# Substitutions in a nanobody against a WG repeat-containing protein

The target was a WG repeat-containing protein from Bacteroidota, possibly a single domain of it.

Target sequence: MKMFLILTISLLSFHMVSAQLTPFKDKETQLYGYKSPTGAIIVAPQYSMANAFRNGMAAVNKGAVVKNVTANGGKWGFLDSAGHVAIPLIYDYVQDFRGDSARVVKGRKKYLIDKTGKVIDEIRRYEIIRHPDPIDWKAKQ

Starting nanobody (numbered sequentially along the chain): EVQLVESGGGLVQAGESLRLSCAASGSDLFFQQMGWYRQPPGKQREGVAAILHNGETLYAESVKGRFAISKANAKNTVYLQMNSLRPEDTAVYYCKVDAESISYWGQGTQVTVSS

This is the structural model for those sequences.
């Protein structure tokens, strides 16, 4: 009887310990880290932008700055569920993982990558017809 | 191709509210941020509010507490709720969408706040 109880407790404890990290923004530094569900800091504040975990991966950015209500720059990569860098911060833009893959941009090229960072496809760039910039009548003088 | 359709501008009295909307349409859209910018009469264009892909919001100091940006889920539509409007909020308001390395701008909508 006692051995069955111990096994049940162990399985429940294992599942509870694997709960997902959540991003938080440090007020002093204005950088993001990640906390456990109990509030313990697992990833120290160091990221300019940080996404919630999606499919066991979290997109993070270092080096972006906010100017004139616009966030620009930095490089994107991904953390694994333990908060370790699984995919290096080398991308200009990323989408969150959808299932086992994510769309990423490096330079002017788009890729589909897996959770190890391996390129599994090169996404062809669509031709885009851009709307003109808002008119600055003083600039045209 | 990305097309932006802005709406909700108009003439109001100080203290009243307006709600701007901007719908982004086109193929395979994914964006880093969507936001609102304004150009007051005779002045440079300035940022008002933005919402990042992760849901974080940014505001100019002059509108904090009065304006609220939000995004409709799967529609790529951003809203700007403008409360307690002041004459200095008078401007042409532009929607902007940043997708990858490209910025897309709307045609602008006039907001005029009389005292």
């Amino acid at each position: 009887m006692k051995m069955f109880l111990i096994l049940t407790i162990s399985l429940l404890s294992f599942h509870m310990v694997s709960a997902q990290l959540t991003p938080f923004k440090d007020k002093e530094t204005q950088l993001y880290g990640y906390k456990s569900p109990t509030g313990a800091i697992i990833v120290a504040p160091q990221y300019s932008m940080a996404n919630a975990f999606r499919n066991g991966m979290a997109a993070v950015n270092k080096g972006a700055v906010v100017k004139n209500v616009t966030a620009n720059g930095g490089k994107w990569g991904f953390l694994d569920s333990a908060g370790h860098v699984a995919i290096p911060l080398i991308y200009d833009y990323v989408q969150d993982f959808r299932g086992d893959s994510a769309r990423v941009v490096k330079g002017r090229k788009k890729y589909l990558i897996d959770k190890t960072g391996k390129v599994i496809d090169e996404i062809r760039r669509y031709e885009i017809i851009r709307h003109p910039d808002p008119i600055d009548w003083k600039a045209k003088q | 191709e990305v097309q932006l359709v802005e709406s909700g501008g108009g003439l109001v009295q100080a203290g009243e509210s307006l709600r701007l909307s901007c719908a982004a349409s086109g193929s395979d859209l994914f964006f880093q941020q969507m936001g609102w910018y304004r150009q007051p009469p005779g002045k440079q264009r300035e940022g008002v509010a933005a919402i990042l892909h992760n849901g974080e919001t940014l505001y100019a100091e002059s509108v904090k507490g009065r304006f609220a940006i939000s995004k409709a889920n799967a529609k790529n539509t951003v809203y700007l709720q403008m409360n307690s409007l002041r004459p200095e909020d008078t401007a042409v308001y532009y929607c902007k969408v940043d997708a990858e390395s490209i910025s897309y701008w709307g045609q602008g909508t006039q907001v005029t706040v009389s005292s």

All structures and binding effects here were computed, not measured.

## 1. S101R

Ser101, in the nanobody's CDR3, only grazed target Tyr93. Our model estimated that S101R left binding about the same, so the parent sequence stayed. The arginine lay against target Tyr93 and Gly107 and hydrogen-bonded to the Gly107 backbone. However, the nanobody moved and its Glu100 no longer rested against target Lys110, so gains and losses may have cancelled.

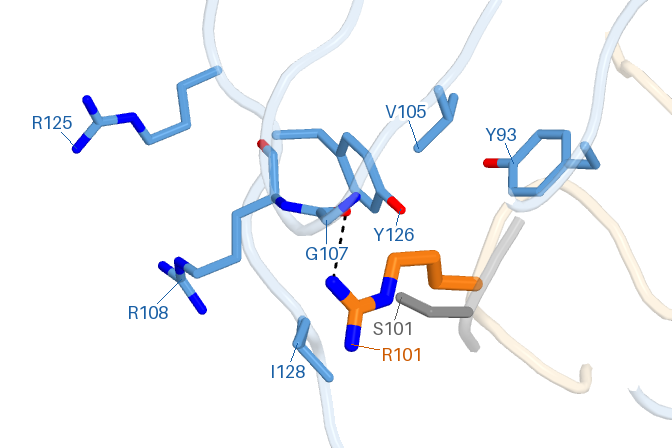
S101R near target Tyr93, Gly107 and Arg125, with the old side chain gray, the new one orange and target residues blue. Throughout, dashed lines are the polar contacts of just the one model drawn; the text follows the consensus of the predictions, so the two can differ.

## 2. L58Y+Y104R

CDR2 Leu58 sat against target Val66 and Val69, while CDR3 Tyr104 brushed target Arg130. The modelling suggested that L58Y+Y104R loosened binding greatly, and the mutant was dropped. No reliable complex emerged. Tyrosine may have crowded the valines, or the new arginine may have repelled Arg130, but the effects could not be separated.

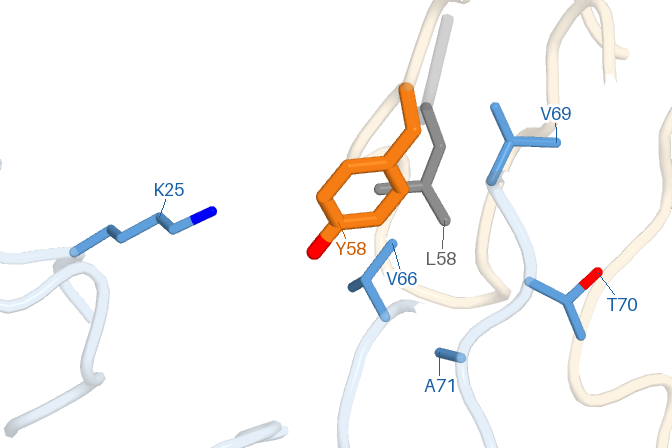
L58Y beside target Val66 and Val69.

## 3. D28R+Q33T

In CDR1, Asp28 formed a salt bridge with target Arg103, and Gln33 hydrogen-bonded to the backbone of target Ala71. Predicted binding was sharply diminished by D28R+Q33T, which was discarded. The mutant could not be placed with confidence. Either the charge reversal facing Arg103 or threonine's shorter reach could have been responsible.

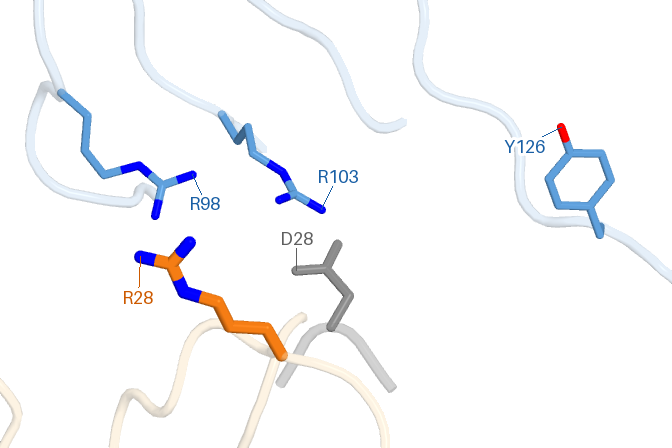
D28R near target Arg98 and Arg103.

## 4. K96L

Lys96, at the base of CDR3, made marginal contact with target Thr70. With K96L, engagement was expected to be severely impaired, so the parent sequence stood. There was no trustworthy model of the complex, and so faint a contact did not explain the loss. Perhaps the lysine supported the shape of the surrounding loops.

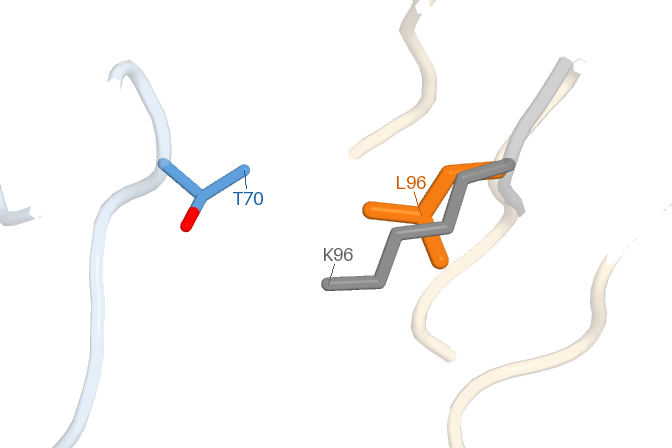
K96L next to target Thr70.

## 5. S103G

CDR3 Ser103 had no consistent contact with the target. Our model estimated that S103G diminished binding, and it was not kept. The glycine skimmed target Arg130 and the nanobody repositioned: its Phe30 gained contact with target Tyr93 and Val94, while its Tyr37 lost a hydrogen bond to the target's Val69 backbone. Glycine may have made the loop too flexible.

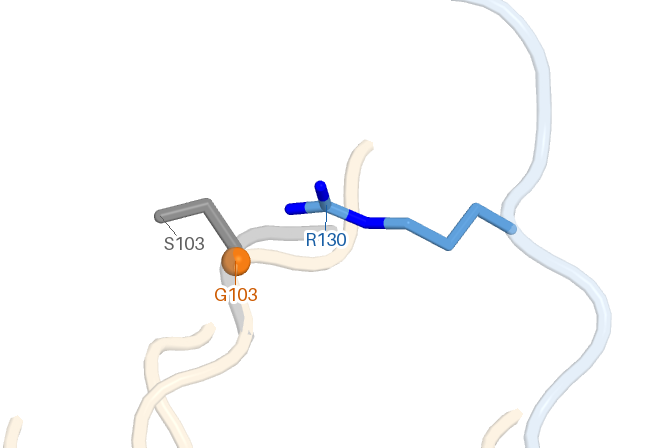
S103G near target Arg130.

## 6. F30H

CDR1 Phe30 leaned against target Gln95. The modeled complex suggested that F30H tightened binding, and this mutant became the parent sequence. Histidine kept the Gln95 contact, while nanobody Glu100 stopped resting against target Lys110. The contacts did not account for the gain, though a smaller ring may have fitted more easily.

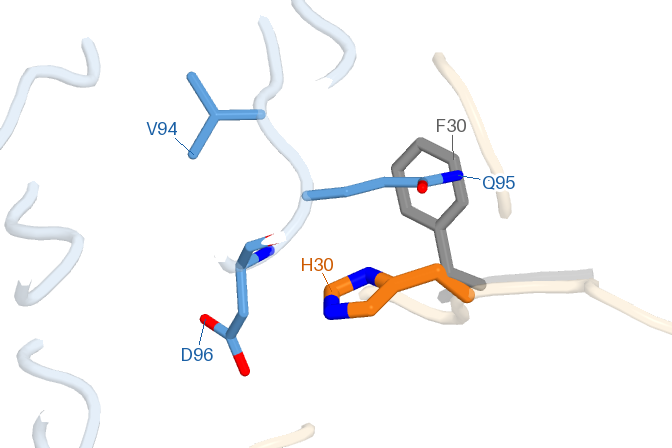
F30H by target Val94, Gln95 and Asp96, with the old binder superimposed on the new pose.

## 7. L58I

Nanobody Leu58 covered target Val66 and Val69. Predicted binding was reduced by L58I, so leucine stayed. Isoleucine touched the same valines, but nanobody Tyr37, His53 and Asn54 lost hydrogen bonds to the target's Val69 backbone, Asp96 and Ala50 backbone, respectively. Since the two residues are equal in size and similarly hydrophobic, shape probably mattered: isoleucine branches closer to the backbone.

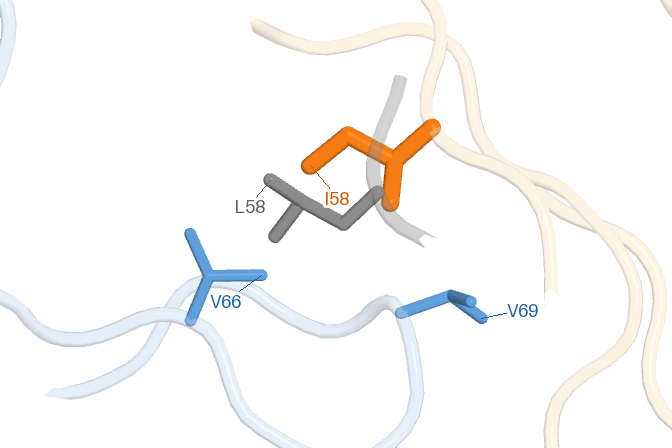
L58I against target Val66 and Val69.

## 8. S27T+E56M

CDR1 Ser27 made no lasting target contact, whereas CDR2 Glu56 formed a salt bridge with target Lys25 and a hydrogen bond with target Tyr32. With S27T+E56M, engagement was expected to be badly impaired, and neither substitution was retained. Thr27 also stayed clear of the target. Met56 settled against target Tyr32 and Met49 without either polar interaction, and the binding orientation changed. Losing the carboxylate was the likelier cause, although E56M was never tested alone.

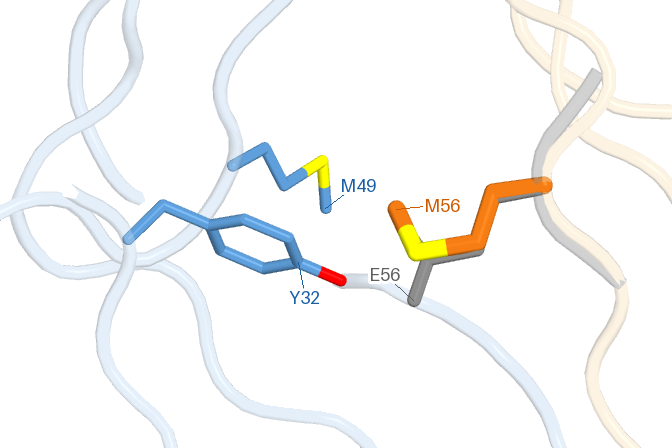
E56M beside target Tyr32 and Met49, with the old binder overlaid on the new pose.

## 9. H30I

Nanobody His30 rested on target Gln95. Our model estimated that H30I boosted binding, making this the new parent sequence. Isoleucine nestled among target Tyr93, Val94, Gln95 and Arg103, and as the nanobody resettled, its Asp28 backbone hydrogen-bonded to Arg103. A compact aliphatic side chain apparently fitted this strand surface better than either ring. The hydrogen bonds lost with L58I disappeared here too, so they were evidently not essential.

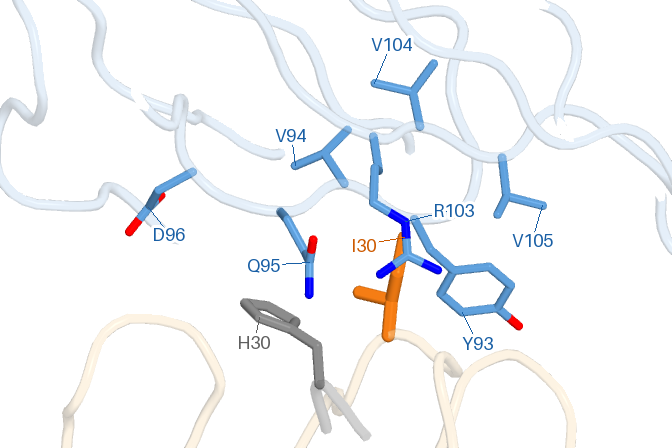
H30I among target Tyr93, Val94, Gln95 and Arg103.

## 10. L52I

CDR2 Leu52 lay against target Ala71. The modeled complex suggested that L52I made little difference to binding, so the parent sequence was unchanged. In an adjusted pose, isoleucine kept Ala71 and also reached target Met49. This nonpolar spot seemed to accept either isomer.

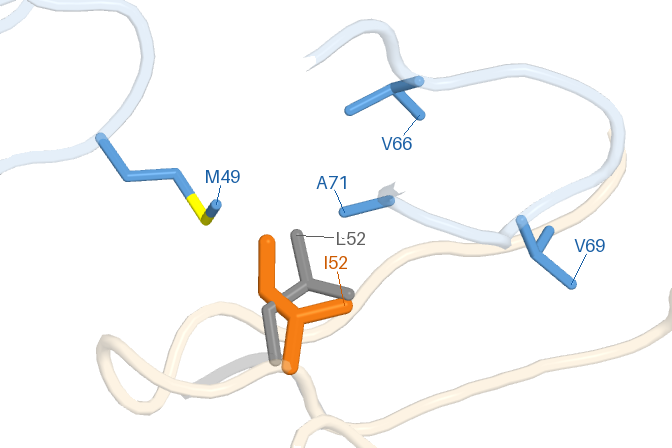
L52I near target Met49 and Ala71.

## 11. L58F+S103G

Nanobody Leu58 contacted target Val66 and Val69, and Ser103 had no regular partner. Predicted binding was greatly diminished by L58F+S103G, and the mutant was set aside. Phe58 still met both valines and Gly103 remained free, but the nanobody shifted and its His53 lost contact with target Asn51 and Trp76. The larger ring may have displaced CDR2, though S103G had already been unfavorable in an earlier parent sequence and could share the blame.

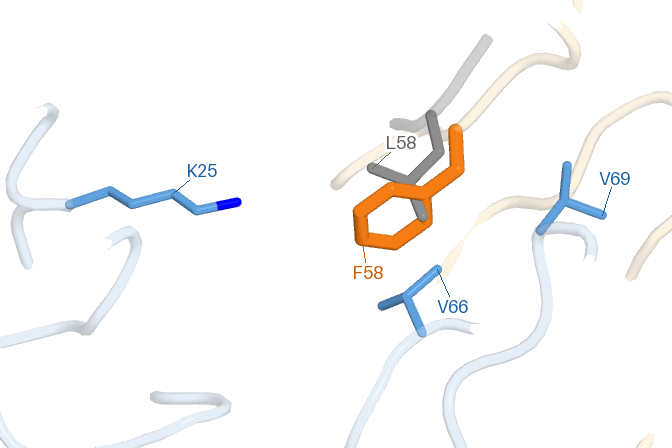
L58F beside target Val66 and Val69.

## 12. G55D+S101D

CDR2 Gly55 had no persistent target contact, and the backbone of CDR3 Ser101 now hydrogen-bonded to target Tyr93. With G55D+S101D, engagement was expected to be enhanced, and both substitutions were carried forward. Asp55 found no steady partner. Asp101 kept the backbone bond, pressed against Tyr93, and added a salt bridge to target Arg125 and a hydrogen bond to target Tyr126. Charge pairing was a plausible reason, consistent with arginine bringing no benefit here earlier, but neither substitution was isolated.

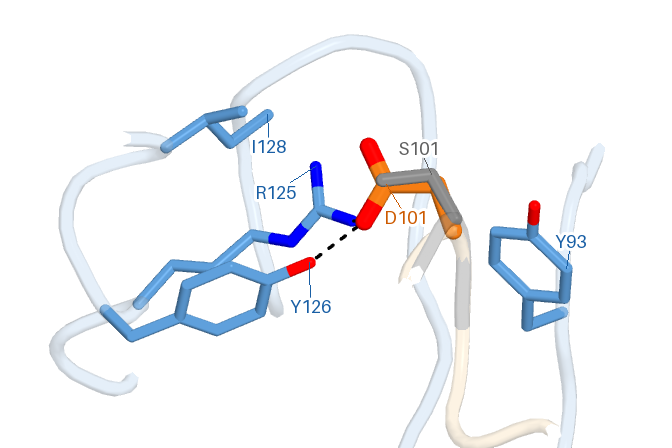
S101D with target Tyr93, Arg125 and Tyr126.

## 13. H53Q

CDR2 His53 touched target Trp76 and Val94 and hydrogen-bonded to target Asn51 and the Val94 backbone. Our model estimated that H53Q did not appreciably change binding, so histidine remained. Glutamine preserved the Trp76 contact and the backbone bond while giving up Asn51, suggesting that those retained interactions were enough.

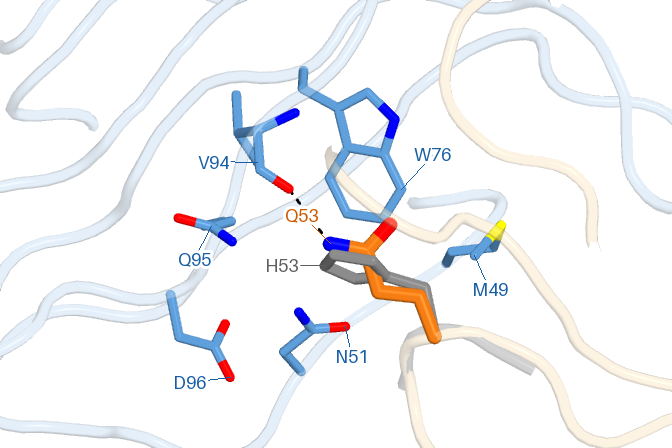
H53Q near target Asn51, Trp76 and Val94.

## 14. L52Y+N54S

Nanobody Leu52 now lay against target Met49 and Ala71, while Asn54 touched target Met49 and Asn51 and hydrogen-bonded to target Tyr32. The modeled complex suggested that L52Y+N54S loosened binding, and it was not adopted. Tyr52 kept leucine's contacts and added a hydrogen bond to the target's Val69 backbone. Ser54, however, retained only Asn51, and nanobody His53 let go of target Val94. Either the added bulk or the shortened side chain might have unsettled CDR2.

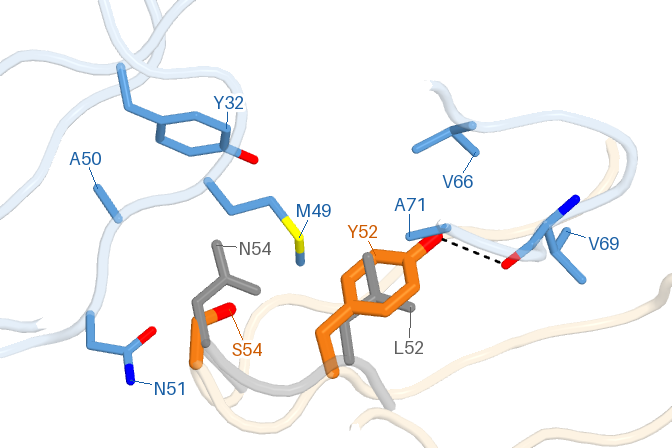
L52Y+N54S around target Tyr32, Met49, Asn51, Val69 and Ala71.

## 15. L52Y

Here only nanobody Leu52, against target Met49 and Ala71, was replaced. Predicted binding was strongly diminished by L52Y, and the parent sequence stood. Tyrosine again bonded to the target's Val69 backbone, but nanobody Asn54 lost target Tyr32 and Met49. The ring probably crowded its neighbor, and the smaller Ser54 may have eased that strain in the double mutant.

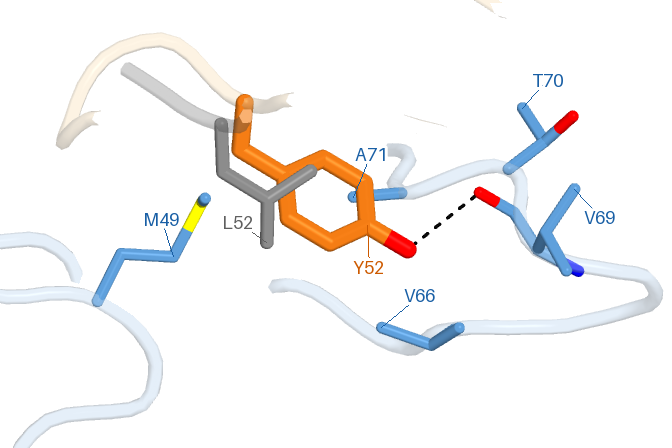
L52Y near target Met49, Val69 and Ala71.

## What the predictions favored

The best design carried F30I+G55D+S101D. It had a confidently modeled interface and was predicted to bind far better than the starting nanobody.

Final sequence: EVQLVESGGGLVQAGESLRLSCAASGSDLIFQQMGWYRQPPGKQREGVAAILHNDETLYAESVKGRFAISKANAKNTVYLQMNSLRPEDTAVYYCKVDAEDISYWGQGTQVTVSS

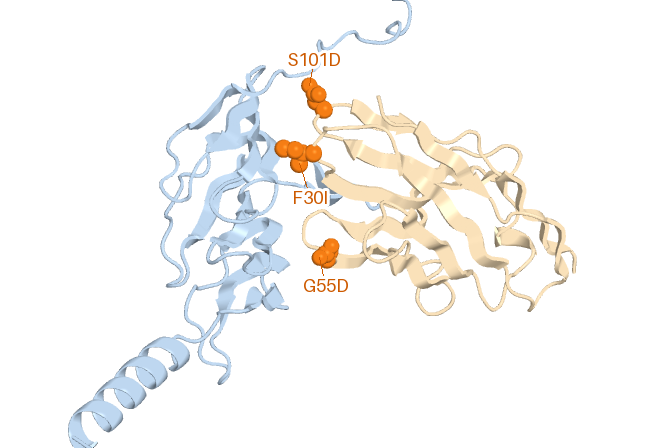
The final complex, with the target pale blue, the nanobody pale orange and side chains differing from the start as orange spheres.

The predictions favored aliphatic side chains of moderate size at the nanobody's main packing positions: isoleucine at 30 against target Tyr93 to Gln95, leucine or isoleucine at 52 against Met49 and Ala71, and leucine at 58 against Val66 and Val69.

Around these, the favored design paired acids with the target's basic residues: Glu56 with Lys25, Glu100 with Lys110 and Arg125, and Asp101 with Arg125. Histidine or glutamine served at nanobody position 53, beside target Trp76 and Val94. Nanobody Gln33, Tyr37 and Asn54 supplied hydrogen bonds to the target's Ala71 backbone, Thr70 and Tyr32, respectively.

The clearest substitutions to avoid were L52Y, L58I, K96L and S103G, the last two despite making little target contact. Aromatics at 58 and removal of the acid at 28 or 56 also looked unfavorable, though each was tested only alongside another substitution.